# Mutating a nanobody against a bacterial plasmid stabilization protein

The starting design is a nanobody that rests its three binding loops, CDR1 to CDR3, on the helices of a bacterial plasmid stabilization protein. Every structure and binding effect here is computed, not measured.

Target: MKLIIAPLARLDLLEIGDYIASDNIPRAETFVSELMDRCESLLNAPLSGRPRYDLLPGFRSVPYGRYVIFYTLSDAVVRIERILHGARNLAAIFDNDN

Starting nanobody: QVQLVESGGGLVQPGGSLRLSCAASGRDAGHFRLFILAWFRQAPGQGLEAVATIDVLLDVTYYADSVKGRFTISRDNSKNTLYLQMNSLRAEDTAVYYCAAKGVFRRDFSYWGQGTLVTVSS

Backbone model:
């Protein structure tokens, strides 16, 4: 089982890091690392995420703190598609970003 | 806390090759796979120039036009080490070369090595 980070999810991680670092640089580093650990944990339980086909076909999600990790599964690959703050309008984000 | 230490600099003839290494160590070096890493250089009397950059997580690279086709940035995540292979060296490549890293931010390279001198001359 392999983990892949989509380009949009990489940008999401950098934006989260930048946001936290504006106030607390050490916490930005530890929090982004925690998010990545959560993403990697999916390799051991890839079906554990909540199905989110209401947003996009094949999407699943798991929470971490105030953020939600969205991913897809194919064969032996977990692909992290987005990492978004839970207060955002998710329906609008996935409709507009398509 | 990340420390970066460059090595591999020296004197080389024009047309020659040299490989630079940059080892990352310290408490936070375990996040190496999340880093954006770069090589910068500074020739005598000049400003800093970004030579090559790699987003380790995506394996995406960028090169300055002055070095495209001659230099290759790479890394070994198991050793927390960044490399710069420099081929077809020219006198204008003479500079102090610095390894630099961004942790998880886009804005600034926060970690810098002390530099290694590369001299290209006959």
């Amino acid at each position: 089982m392999k983990l892949i980070i989509a380009p949009l999810a990489r940008l999401d991680l950098l934006e989260i890091g930048d946001y936290i670092a504006s106030d607390n640089i050490p916490r930005a580093e530890t929090f982004v690392s925690e998010l990545m650990d959560r993403c990697e944990s999916l390799l051991n339980a890839p079906l554990s995420g909540r199905p989110r086909y209401d947003l996009l076909p094949g999407f699943r999600s798991v929470p971490y703190g105030r953020y939600v990790i969205f991913y897809t599964l194919s064969d032996a690959v977990v692909r992290i598609e987005r990492i978004l703050h839970g207060a955002r309008n998710l329906a609008a984000i996935f409709d507009n970003d398509n | 806390q990340v420390q970066l230490v460059e090595s591999g600099g020296g004197l080389v003839q024009p047309g020659g090759s040299l490989r630079l290494s940059c080892a990352a160590s310290g408490r936070d070096a375990g996040h190496f796979r999340l880093f954006i890493l770069a090589w910068f250089r500074q020739a005598p009397g000049q400003g800093l120039e970004a030579v090559a950059t790699i987003d380790v997580l995506l394996d995406v690279t960028y090169y300055a036009d002055s070095v495209k086709g001659r230099f290759t940035i790479s890394r070994d995540n198991s050793k927390n080490t960044l490399y710069l292979q420099m081929n077809s060296l020219r006198a204008e490549d003479t500079a102090v070369y610095y390894c630099a890293a961004k942790g998880v931010f886009r804005r600034d390279f926060s970690y810098w090595g002390q530099g290694t001198l590369v001299t290209v001359s006959s």

Numbering runs sequentially along each chain, not by an antibody scheme. The nanobody's L34, I36, L57, L58, V104 and F105 cover a patch that includes the target's greasy L14, V32 and M36. Its R33, D55 and R106 form salt bridges with the target's E40, R10 and D18, respectively.

## D28G+L58F

The nanobody's D28 sits near the target's like-charged E29, and L58 leans on target R10. With both mutated, the predicted interaction benefits.

G28 makes no lasting contact, while F58 spreads across target R10, L11 and L14. The nanobody shifts, losing its D55 salt bridge but extending F105's packing. Less repulsion, added packing or both may explain the gain. This becomes the best design so far.

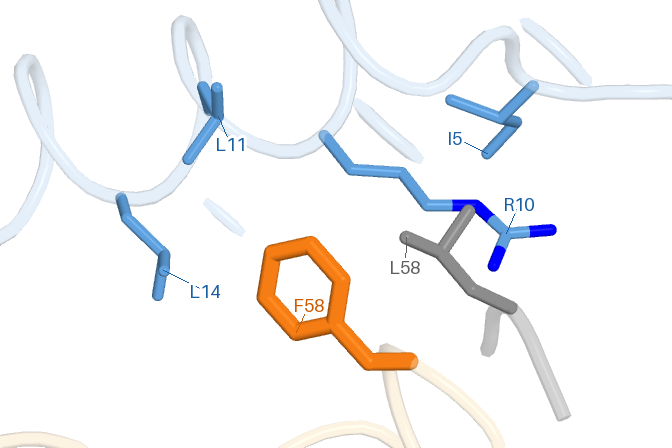
L58F, with the old side chain gray, the new one orange, and target I5, R10, L11 and L14 blue. Only one of the repeated predictions is pictured each time, with dashes for its possible hydrogen bonds; the discussion ignores those that don't recur across predictions.

## L57F+F58I+R106L

In CDR2, L57 and F58 share target L14, while CDR3's R106 now touches target I25 and pairs with E29. Against the best design so far, this mutant's modelled hold is far looser.

It has no reliable docking position. A lost salt bridge or a reshaped CDR2 could be responsible.

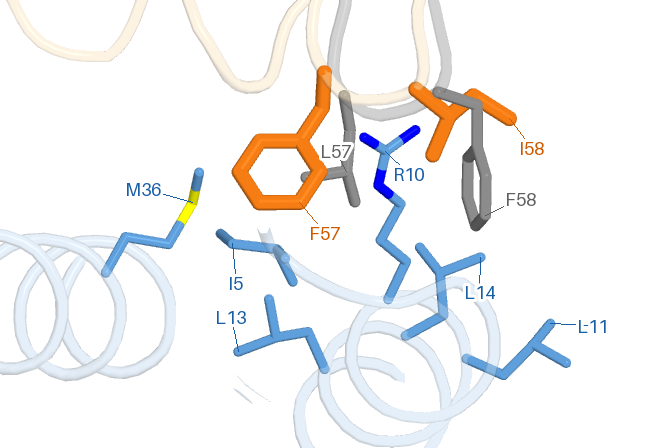
L57F and F58I overlaid on the earlier pose, near target R10, L11 and L14.

## L34F

CDR1's L34 nestles against target E29, V32 and M36. Phenylalanine is expected to leave the nanobody much less able to bind.

No convincing complex emerges, suggesting that the ring is too bulky here.

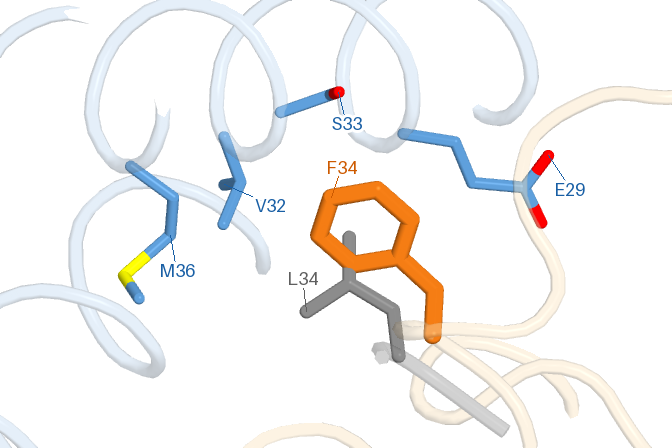
L34F beside target E29, V32, S33 and M36.

## H31R+R33K+F58L

In CDR1, H31 hydrogen-bonds to target S33, and R33 bridges to target D37 and E40. F58 covers target R10, L11 and L14. The computed interaction suffers badly.

R31 loses the hydrogen bond, K33 reaches only target E40, and L58 keeps only target L14. Any of these losses could contribute.

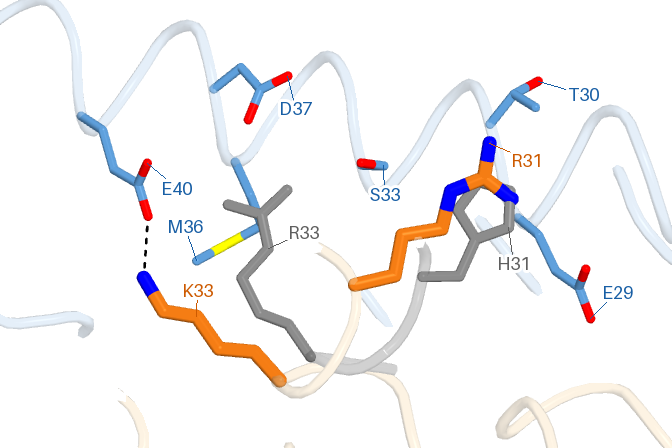
R33K and H31R near target T30, S33, D37 and E40.

## G30K

CDR1's G30 has no lasting contact with the target. With lysine there, the predicted hold is firmer.

K30 only grazes target S33, so contacts explain little, though a positive charge may suit this acidic helix. The mutation is carried forward.

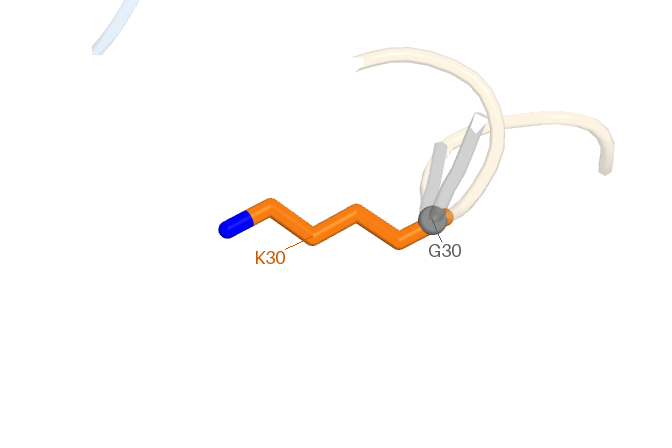
G30K, with no target residue close enough to draw.

## K30G+H31R

The nanobody's K30 brushes target S33, while H31 hydrogen-bonds to it and rests on target E29 and T30. This mutant is predicted to be less able to bind.

R31 gains a salt bridge to target E29, which apparently cannot offset losing the lysine and the hydrogen bond.

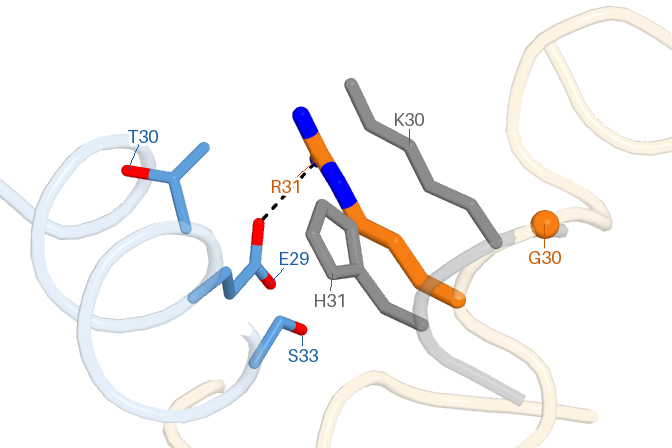
H31R and K30G with target E29, T30 and S33.

## R33K+F58Y+R106L

The nanobody's R33 and R106 both supply salt bridges, and F58 lies across target R10, L11 and L14. The modelled interaction suffers severely.

The mutant cannot be placed with confidence. Weaker charge pairing is plausible, but tyrosine's share cannot be separated out.

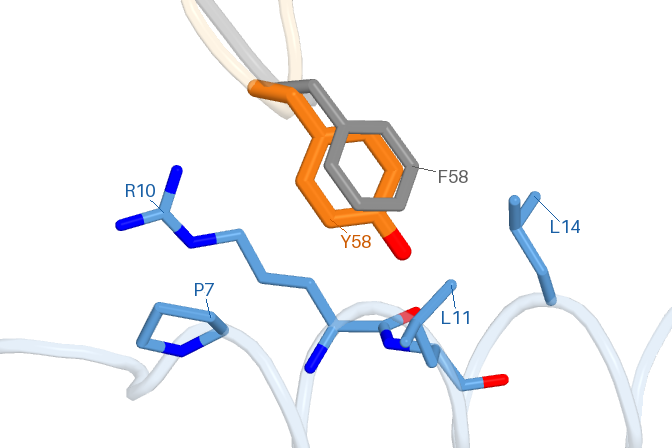
F58Y overlaid on the earlier pose, near target R10, L11 and L14.

## F58L

This mutation restores the original leucine where the nanobody's F58 meets target R10, L11 and L14. The computed hold is far looser.

No dependable pose appears. The ring seems important in this background, although leucine did dock in the starting design.

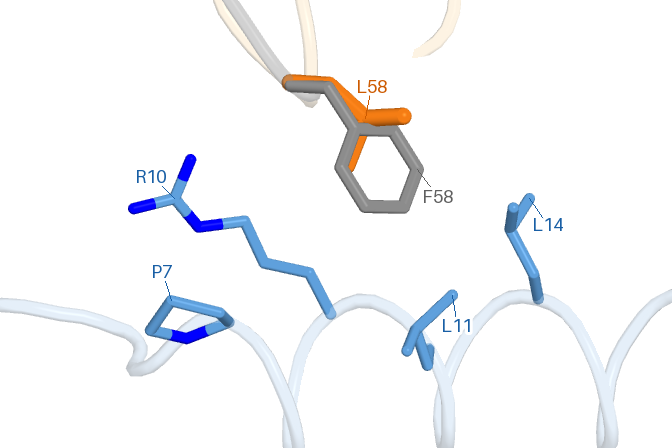
F58L superimposed on the earlier pose, beside target P7, R10, L11 and L14.

## H31Q+F105E

The nanobody's H31 bonds to target S33, while CDR3's F105 sits among target L14, G17, D18, A21, A28 and V32. The mutant is expected to be far less able to bind.

Its placement is uncertain. Glutamate probably fits poorly in a mostly nonpolar hollow beside target D18, though H31Q may contribute.

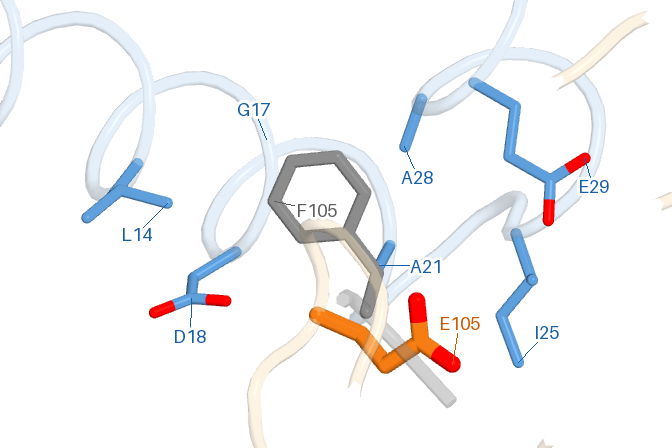
F105E among target L14, G17, D18, A21 and A28.

## L34S+F105M

The nanobody's L34 touches target V32 and M36, and F105 fills the neighbouring hollow. The predicted interaction suffers greatly.

No clear binding mode remains. Serine is small and polar, and methionine lacks a flat ring, so either could erode hydrophobic packing.

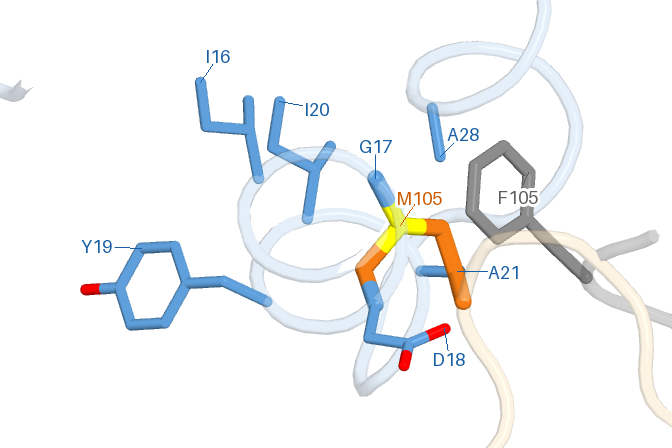
F105M near target G17, D18, A21 and A28.

## H31F

The nanobody's H31 lies on target E29 and T30 and hydrogen-bonds to S33. With phenylalanine, the modelled hold is neither firmer nor looser.

F31 presses against all three, perhaps making up for the lost bond. The best design so far keeps histidine.

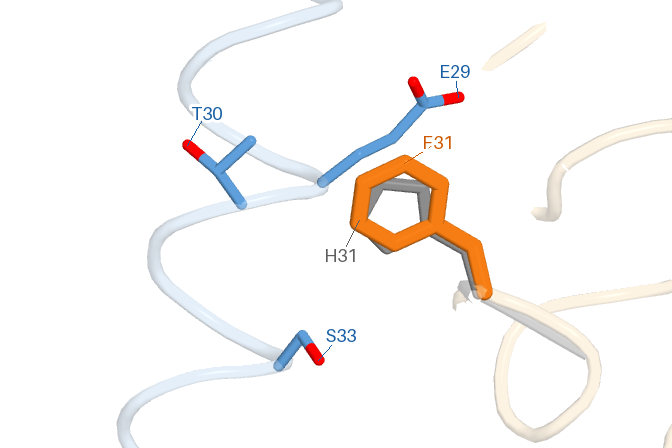
H31F against target E29, T30 and S33.

## V56T

CDR2's V56 makes no persistent target contact. Threonine is predicted to leave the nanobody less able to bind.

T56 makes none either, so direct contacts do not explain the decline.

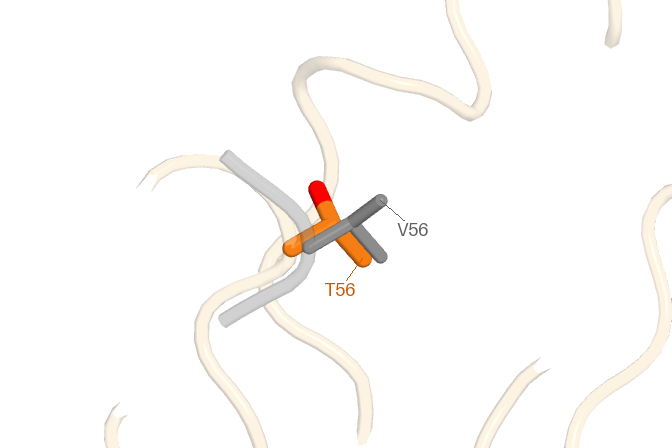
V56T, with no target residue near enough to show.

## L57I

The nanobody's L57 rests against target L14. With isoleucine, the computed interaction suffers sharply.

I57 only skims target R10 and L14. Both side chains are greasy, so shape is the likely issue: isoleucine branches closer to the backbone.

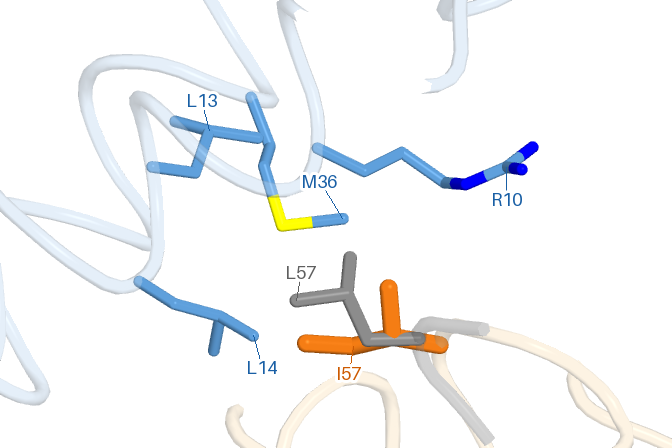
L57I near target R10, L13, L14 and M36.

## F58E

An acid replaces the nanobody ring that covers target R10, L11 and L14. The predicted hold is much looser.

E58 finds no stable partner, even in target R10. This spot appears to favor nonpolar packing over charge pairing.

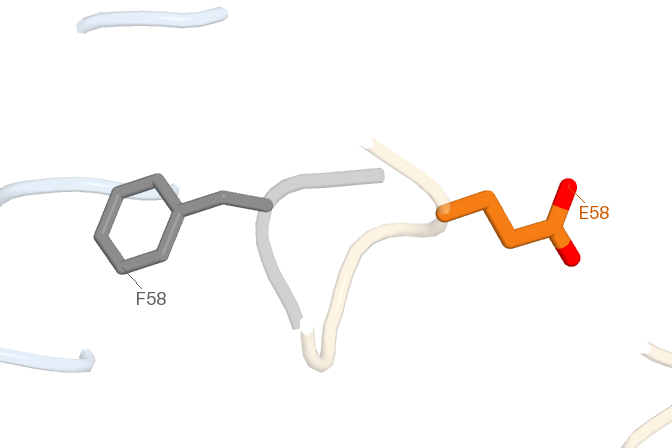
F58E, with the old nanobody overlaid on the new pose and no target residue close enough to draw.

## L57Y

Tyrosine replaces the nanobody's L57, which touches target L14. The mutant is expected to be far less able to bind.

It yields no trustworthy pose. A large ring may not fit where leucine does.

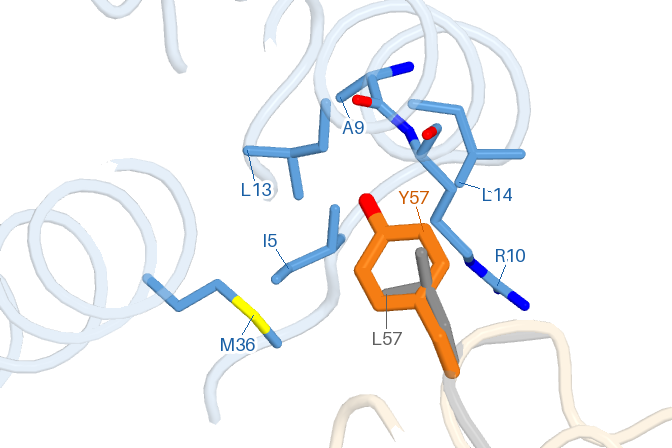
L57Y overlaid on the earlier pose, near target R10, L13, L14 and M36.

## H31F+F58L+S110D

The nanobody's H31 bonds to target S33, F58 covers target R10, L11 and L14, and CDR3's S110 has no lasting contact. The modelled interaction benefits.

F31 lies on target E29, T30 and S33, and L58 keeps the ring's partners. Neighbouring L57 adds packing against target L13 and a backbone hydrogen bond to target R10. D110 stays off the target.

Alone, H31F is neutral and F58L very costly, so the gain may come from S110D indirectly or from the combination. All three are carried forward.

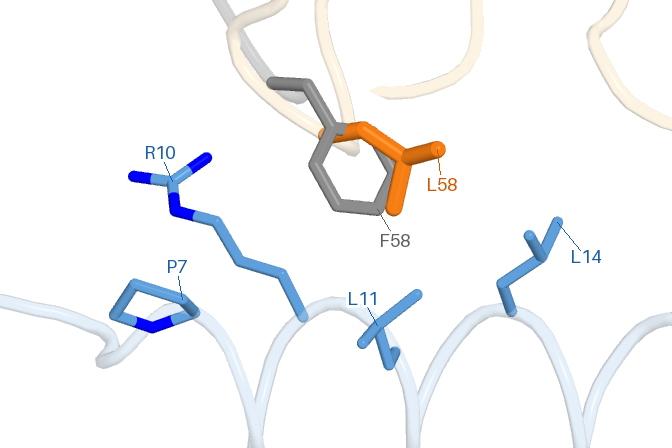
F58L beside target P7, R10, L11 and L14.

## L34I+L57G

The nanobody's L34 now touches target E29 and V32, while L57 engages target R10, L13, L14 and M36. Against the best design so far, the computed hold is far looser.

Docking becomes unreliable. Glycine removes a well-packed side chain and isoleucine reshapes another, and either could be the cause.

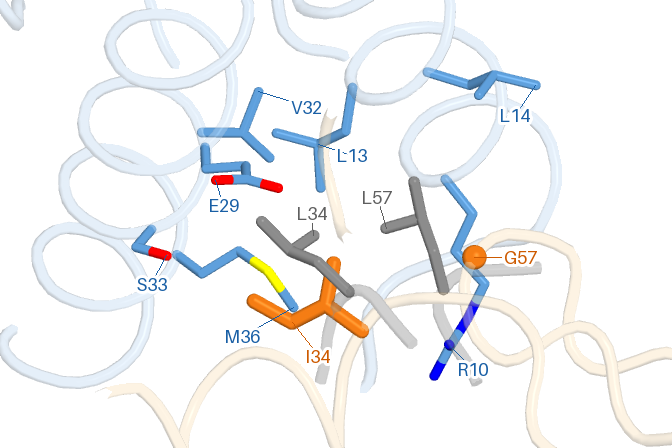
L57G and L34I overlaid on the earlier pose, near target L13, L14, V32 and M36.

## R33G

The nanobody's R33 lies along target M36 and bridges to D37 and E40. Glycine is predicted to leave it much less able to bind.

No credible complex forms, probably because glycine offers neither the charge nor the packing.

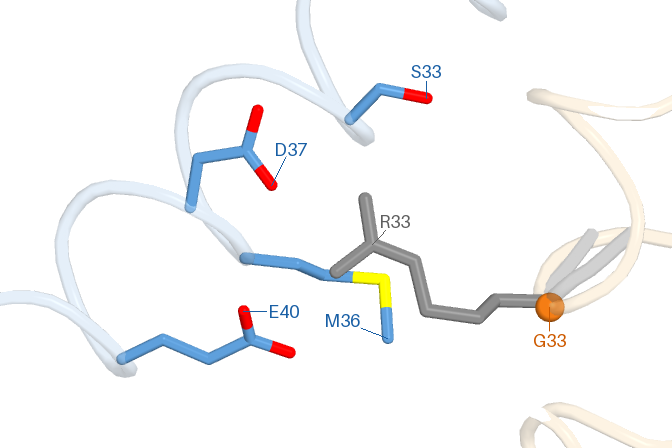
R33G superimposed on the earlier pose, near target M36, D37 and E40.

## What this target wants

The best design overall is D28G+G30K+H31F+S110D, with position 58 back at leucine. Its predicted binding is far better than the starting design's, and its interface is modelled with confidence.

Final nanobody: QVQLVESGGGLVQPGGSLRLSCAASGRGAKFFRLFILAWFRQAPGQGLEAVATIDVLLDVTYYADSVKGRFTISRDNSKNTLYLQMNSLRAEDTAVYYCAAKGVFRRDFDYWGQGTLVTVSS

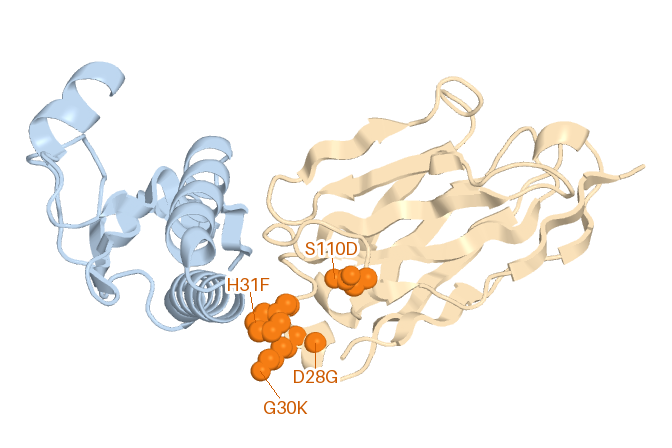
The final complex, with the target pale blue, the nanobody pale orange, and side chains that differ from the start as orange spheres.

The predictions favor a closely fitted hydrophobic centre: the nanobody's L34 against target V32, L57 against target L13 and L14, and F105 in the hollow around target G17, A21 and A28. Nanobody position 58 needs a nonpolar side chain, phenylalanine or leucine depending on the other mutations, while position 31 accepts histidine or phenylalanine.

Around that centre, they favor positive charge facing the target's acids: the nanobody's R33 at target D37 and E40, its R106 at target E29, and a lysine at its position 30. The case for F105 and R106 is less direct, since neither is mutated alone.

In the nanobody, the models argue against rings at 34 or 57, isoleucine at 57, threonine at 56, an acid at 58 and probably 105, and removing the arginine at 33. Even swaps that look conservative can carry a large predicted cost on this surface.